Refining a minibinder against an Aphanomyces Roadblock/LAMTOR2 protein

The starting design was a helical minibinder of 73 residues, seated across the strands of a Roadblock/LAMTOR2 domain-containing protein from Aphanomyces. Nothing was tested at the bench: every structure and every effect on binding was computed.

Target sequence: MIEADDMAWAMLVKDLKADQGHGPLCAGIVIYDPRGNVVYEEGWFREETSFEAKAAMFAVLADVVLARTHRIDLDGHVFHVVENVYGNLCAVGRRRKMGLISQRFPSGILVAVFRYPYSLQTAVPVVAKLGRRLRS

Starting binder sequence: SMDEEELREYAEAVLAYFEEVGISPEDEDLVRAILEDPELQRLFREFLAEHAGEFESAEELFSAFREELERRR

The predicted pose of the binder on its target:
């Protein structure tokens, strides 16, 4: 059963799942509230990451000093940060197999992952557009 | 601090990113040089330890490292 909040988030993130030529753009999505509770998750984040790993990731993303570190580790899935502007972040996974993008907004943090052959050039504009909408 | 394996993984990720954006052949070349030269790796690890958290992007980081290498010339 999908709760009302899940339906609202599912509609908001619809564009993150749009087919950009190689199937759905994002393979996984997680959304945190300001306290680090997961208020929405789907795909890879729901299926392949632990509650504990998502909590640890939130701690890194929420602290702008820690978010300037070079590394995010999700249950052994390592992402290397290549850009982080005030918590709006992108990172590259090992052997370019995955990418990770986060966007901070007043009521939370949005995180999305995508898989090869998608790239940061394709995924960042789409995720950042939602980030800007959530900040407005 | 970053060990040899972690530095290599980071540099490979950065190289992939720089190749994707395609704007700075000098940055790509520097990252490749770091991957191949143990002395540059050592200098880079020292630079990172000294300047942790100062940069918003890999591009800023490697630009600053290039300037540091020029100062030591």
């Amino acid at each position: 059963m999908i709760e009302a909040d899940d339906m609202a988030w599912a509609m908001l993130v619809k564009d993150l799942k749009a087919d950009q030529g190689h199937g759905p753009l994002c393979a996984g999505i997680v959304i945190y509230d300001p306290r680090g509770n997961v208020v929405y998750e789907e795909g890879w984040f729901r299926e392949e990451t632990s509650f504990e790993a998502k909590a640890a990731m939130f701690a890194v993303l929420a602290d702008v000093v820690l978010a300037r570190t070079h590394r995010i580790d999700l249950d052994g899935h390592v992402f290397h940060v290549v850009e982080n502007v005030y918590g709006n972040l992108c990172a590259v996974g090992r052997r370019r197999k995955m990418g990770l993008i986060s966007q901070r907004f007043p009521s939370g943090i949005l995180v999305a992952v995508f898989r090869y052959p998608y790239s940061l050039q394709t995924a960042v504009p789409v995720v950042a557009k939602l980030g800007r909408r959530l900040r407005s | 601090s970053m060990d040899e394996e972690e530095l290599r993984e980071y540099a490979e990720a950065v190289l992939a990113y720089f190749e994707e954006v395609g704007i700075s052949p000098e940055d790509e070349d520097l990252v490749r040089a770091i991957l191949e030269d143990p002395e540059l790796q050592r200098l880079f690890r020292e630079f990172l330890a000294e300047h942790a958290g100062e940069f918003e992007s890999a591009e800023e980081l490697f630009s600053a490292f290039r300037e540091e290498l020029e100062r030591r010339r």

Helix 1 supplied most of the interface. Its Y10, A13 and Y17 covered target H80, V82 and V92, while E6, E9 and E19 formed salt bridges with target R71, R94 and R96, respectively. Binder E20 met target S119 through Q121. Farther along the binder, E56 and A58 made backbone-to-backbone hydrogen bonds with target N84 and V82.

In round 1, the A16I/Y17M variant showed far poorer predicted binding. Binder A16 had rested against target R96, and Y17 had contacted target V82 and L120 while hydrogen-bonding to E83. Methionine cannot donate that bond, a possible cause, but the variant could not be placed reliably.

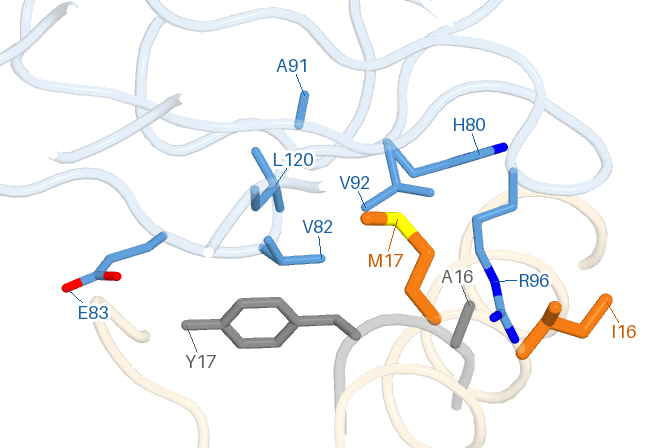
Y17M and A16I laid onto the earlier pose near target V82, E83 and R96, with old side chains gray, new ones orange and target residues blue. Each close-up shows one of several predicted models, with close polar atoms joined by dashes; the text counts only contacts that most of the models share.

After Y17W/A58F in round 2, the binder was predicted to hold on far more loosely than the starting design, still the current lead. Both original residues had leaned on target V82. No dependable arrangement emerged, and two larger side chains may have crowded that spot.

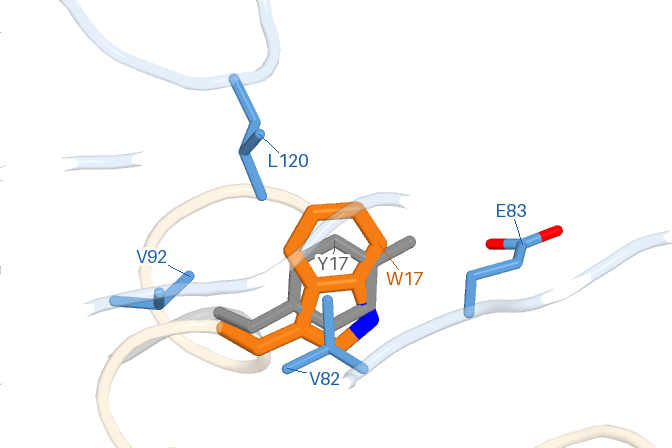
Y17W beside target V82, E83, V92 and L120.

The modelled interface after E9H/E20L in round 3 was plausibly much less stable. Binder E9 had paired with target R94, and E20 had hydrogen-bonded to target S119 and the backbone of L120 and Q121. Losing both carboxylates may have been too costly, though the new placement was uncertain.

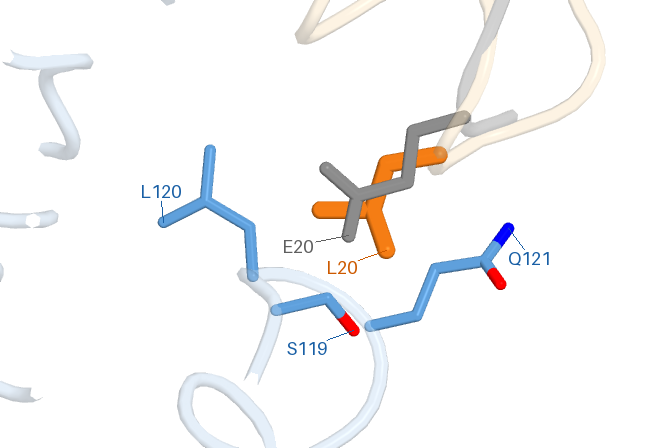
E20L laid onto the earlier pose near target S119, L120 and Q121.

Following A16V/F55Y in round 4, predicted binding was enhanced. Binder V16 kept alanine's contact with target R96 and also reached V92, whereas Y55 found no steady partner where F55 had grazed target R68. Nearby, binder E20 traded some hydrogen bonds for one to target Y116. Added nonpolar packing was a reasonable explanation, though neither change was tested alone. Both entered the current lead.

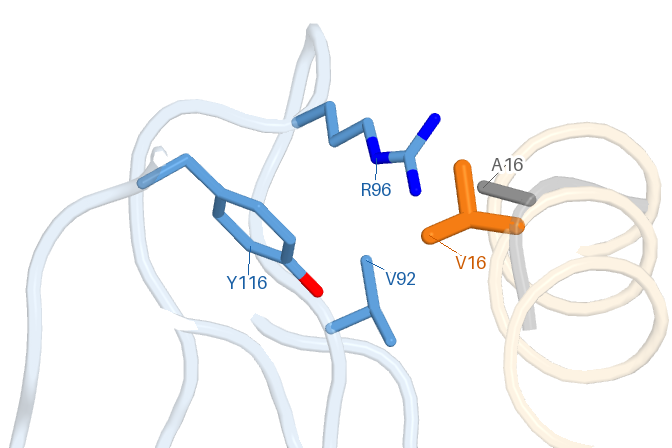
A16V among target V92, R96 and Y116.

Assessed in round 5, E9D/V21M outperformed the current lead in predicted binding. The shorter binder D9 retained the contact with target H80 and the salt bridge to R94. Binder M21 brushed target L120 and Q121, where valine had made no lasting contact. These small shifts did not clearly explain the gain, and both changes were carried forward.

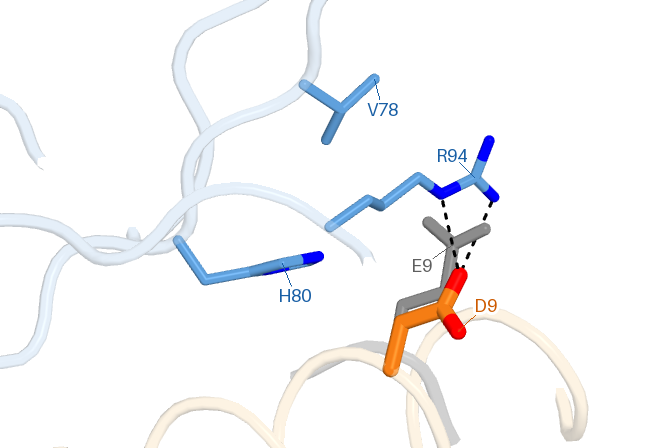
E9D beside target V78, H80 and R94.

Against the current lead, M2W/Y17N in round 6 likely lost by a wide margin on predicted binding. Binder M2 had touched target H70, and Y17 had lain across target V82 and E83. Asparagine may have been too short to replace the ring and its hydrogen bond, but no trustworthy complex was available to check.

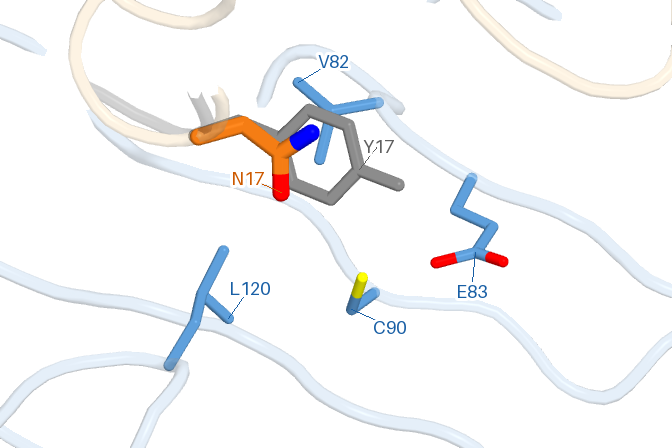
Y17N near target V82, E83, C90 and L120.

In round 7, the M2N/A13Q variant showed much poorer computed binding. Binder M2 had met target H70, while A13 had nestled against target H80 and V92. The variant's position was unresolved, perhaps because glutamine overfilled a space suited to a methyl group.

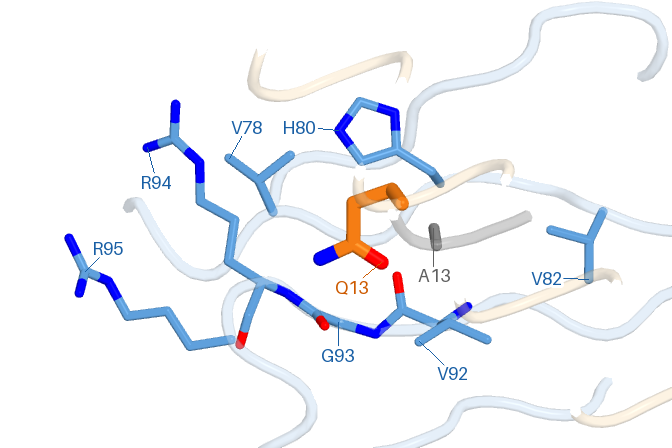
A13Q laid onto the earlier pose near target H80, V82 and V92.

After E56D/S57Q in round 8, the binder was expected to grip more loosely than the current lead. Binder D56 preserved the backbone bond to target N84 and the contact with V85, and Q57, like serine, met target E83. Neighboring binder A58 lost its packing against target V82, suggesting a less favorable seating of the loop.

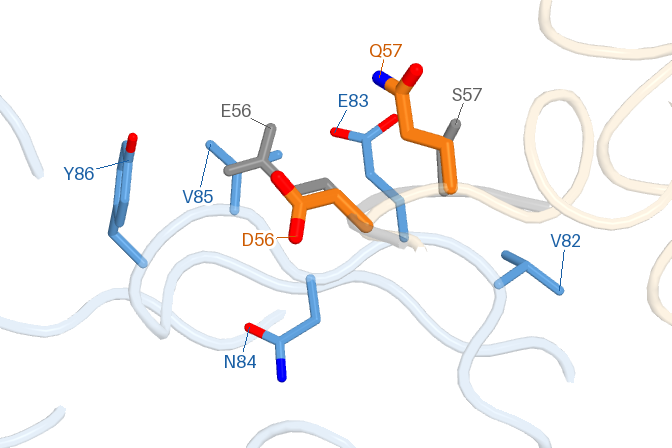
E56D and S57Q along target V82 through Y86.

The computed interface after Y10H/Y17R in round 9 was plausibly far less stable. Binder Y10 had covered target H70 and H80, and Y17 had covered target V82 and E83. Arginine could in principle pair with that glutamate, but no convincing fit appeared. Losing both tyrosine rings may have removed too much packing.

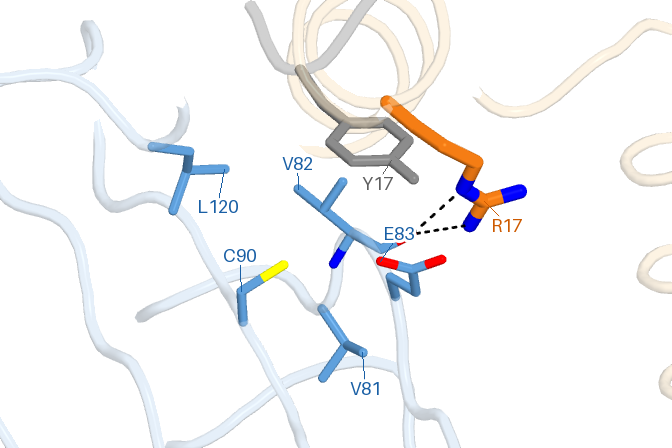
Y17R near target V82, E83, C90 and L120.

Following E6D/E56A in round 10, predicted binding was essentially unaltered, and the current lead stayed. Binder D6 still paired with target R71. Binder A56 gave up the contact with target V85 but kept the bond to N84, suggesting that this position worked mainly through its backbone.

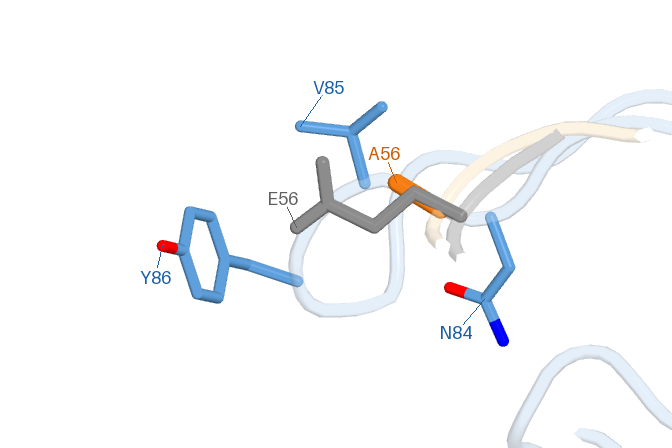
E56A beside target N84, V85 and Y86.

Assessed in round 11, E20W/E56H performed like the current lead in predicted binding and was not adopted. Binder E20 had formed a salt bridge with target R96 and hydrogen bonds with Y116 and the L120 backbone. Tryptophan instead lay against target V92, F114, S119 and L120, so packing may have compensated for lost polar bonds. Binder H56 kept the backbone link to target N84.

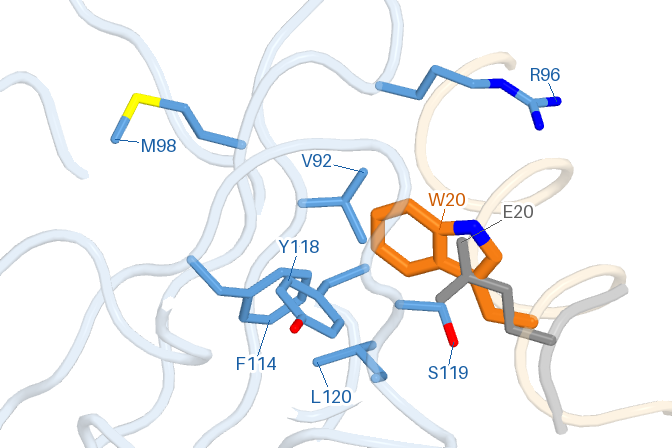
E20W among target V92, F114, S119 and L120.

Against the current lead, E39R/F44L in round 12 likely won on predicted binding, and both changes were kept. Neither position, both in binder helix 3, touched the target steadily before or after. Binder M2 even lost target H70, and binder E20 lost target Y116. The contacts did not explain the gain, though an effect on the binder's own fold was possible.

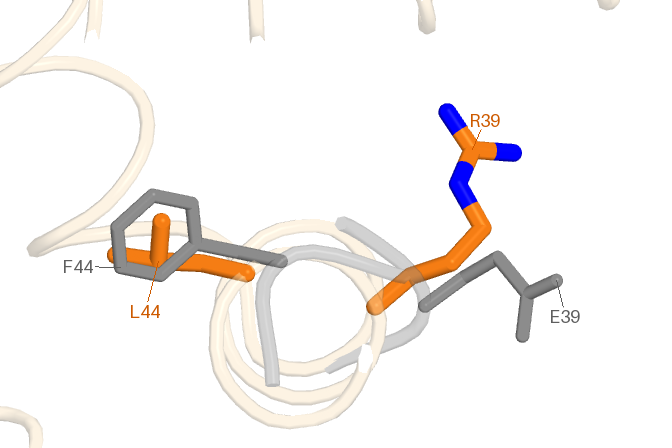
E39R and F44L, with no target residue close enough to be drawn.

In round 13, the Y10L/A52Y variant showed poorer predicted binding. Binder L10 still met target H80. In helix 3, A52 had skimmed target T69, whereas Y52 lay against target H70 and hydrogen-bonded to it. A new bond thus did not guarantee improvement, perhaps because leucine covered target H80 less well than a ring.

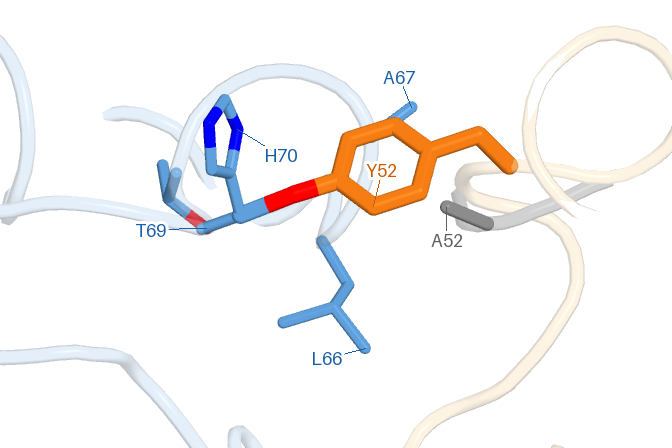
A52Y near target L66, A67, T69 and H70.

After E6D/D9E in round 14, the binder was predicted to hold on about as tightly as the current lead, which remained in place. The salt bridges to target R71 and R94 survived, and binder E9 added a hydrogen bond to target H80. Charge seemed to matter more than length at these positions.

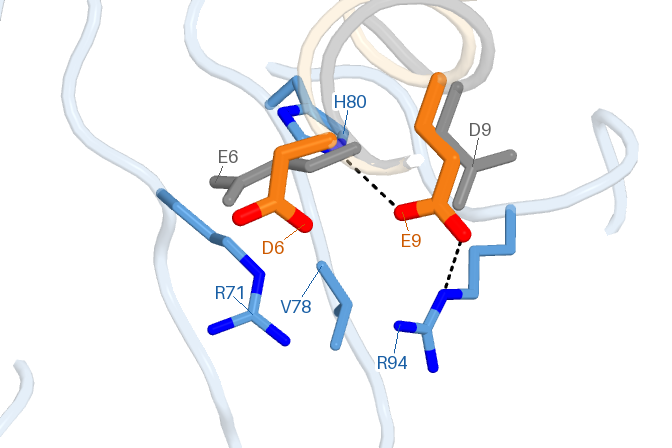
D9E and E6D near target R71, H80 and R94.

The modelled interface after E20D/A52G in round 15 was plausibly as stable as before, and the pair was not kept. Binder D20 retained glutamate's bond to the target L120 backbone and added a salt bridge to R96 and a hydrogen bond to Y116. Binder G52 grazed target H70, where alanine had grazed T69. Glycine's tendency to weaken helices may have offset the added bonds.

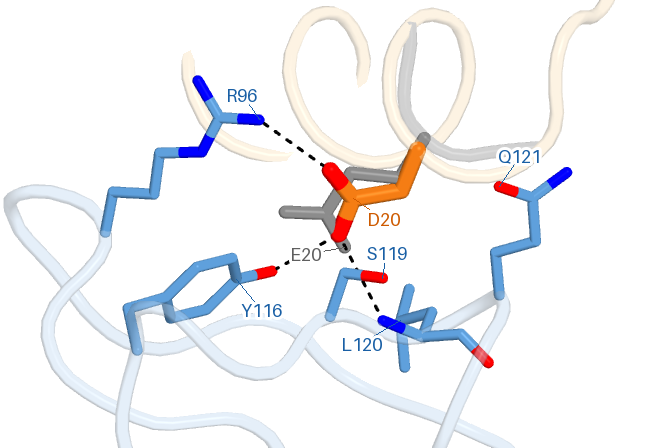
E20D among target R96, Y116, S119 and L120.

Following Y10I/Y55S in round 16, predicted binding was sharply reduced. Binder Y10 had rested on target H80, while Y55 had only brushed target R68. The variant could not be positioned with any certainty. Either the ring against the histidine or internal support for the binder's loop may have been missed.

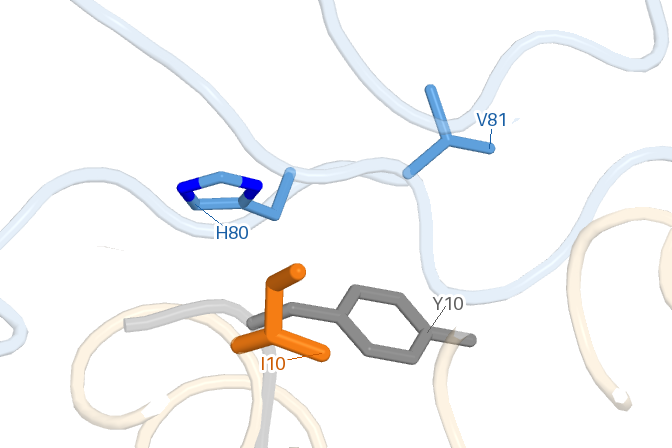
Y10I beside target H80 and V81.

The best design came from round 12. It carried E9D/A16V/V21M/E39R/F44L/F55Y and was predicted to bind far better than the start, with a confidently modelled interface.

Final binder sequence: SMDEEELRDYAEAVLVYFEEMGISPEDEDLVRAILEDPRLQRLLREFLAEHAGEYESAEELFSAFREELERRR

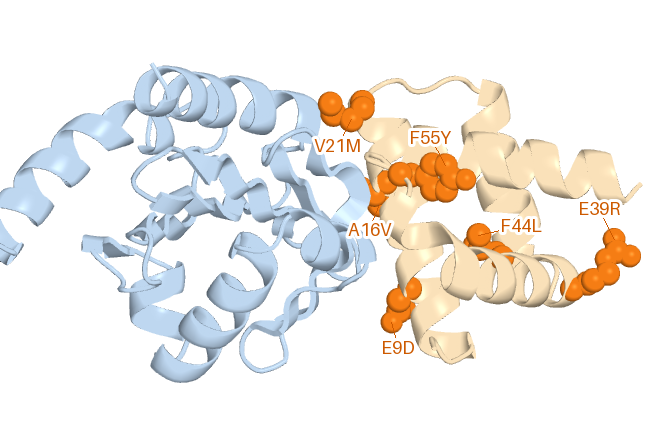
The whole final complex, with the target pale blue, the binder pale orange and side chains that differ from the start as orange spheres.

The predictions favored a helix that covered target H80, V82, V92 and L120, using tyrosines at binder positions 10 and 17, a small alanine at 13, valine at 16 and methionine at 21. Around this patch, acids at binder positions 6, 9 and 19 met target R71, R94 and R96, with either aspartate or glutamate serving at 6 and 9. Binder position 20 accommodated an acid or tryptophan, and positions 56 and 58 held target N84 and V82 through backbone bonds. Away from the interface, binder R39 and L44 were favored as a pair.

The predictions disfavored every variant that replaced binder Y10 or Y17, as well as those that enlarged A13 or A58, removed the acids at 9 and 20 together, or carried E56D/S57Q. Because changes always came in pairs, advice about any single position remained an inference. Overall, this target appeared to want close aromatic and nonpolar packing over its strands, acids facing its arginines, and a well-seated backbone alongside.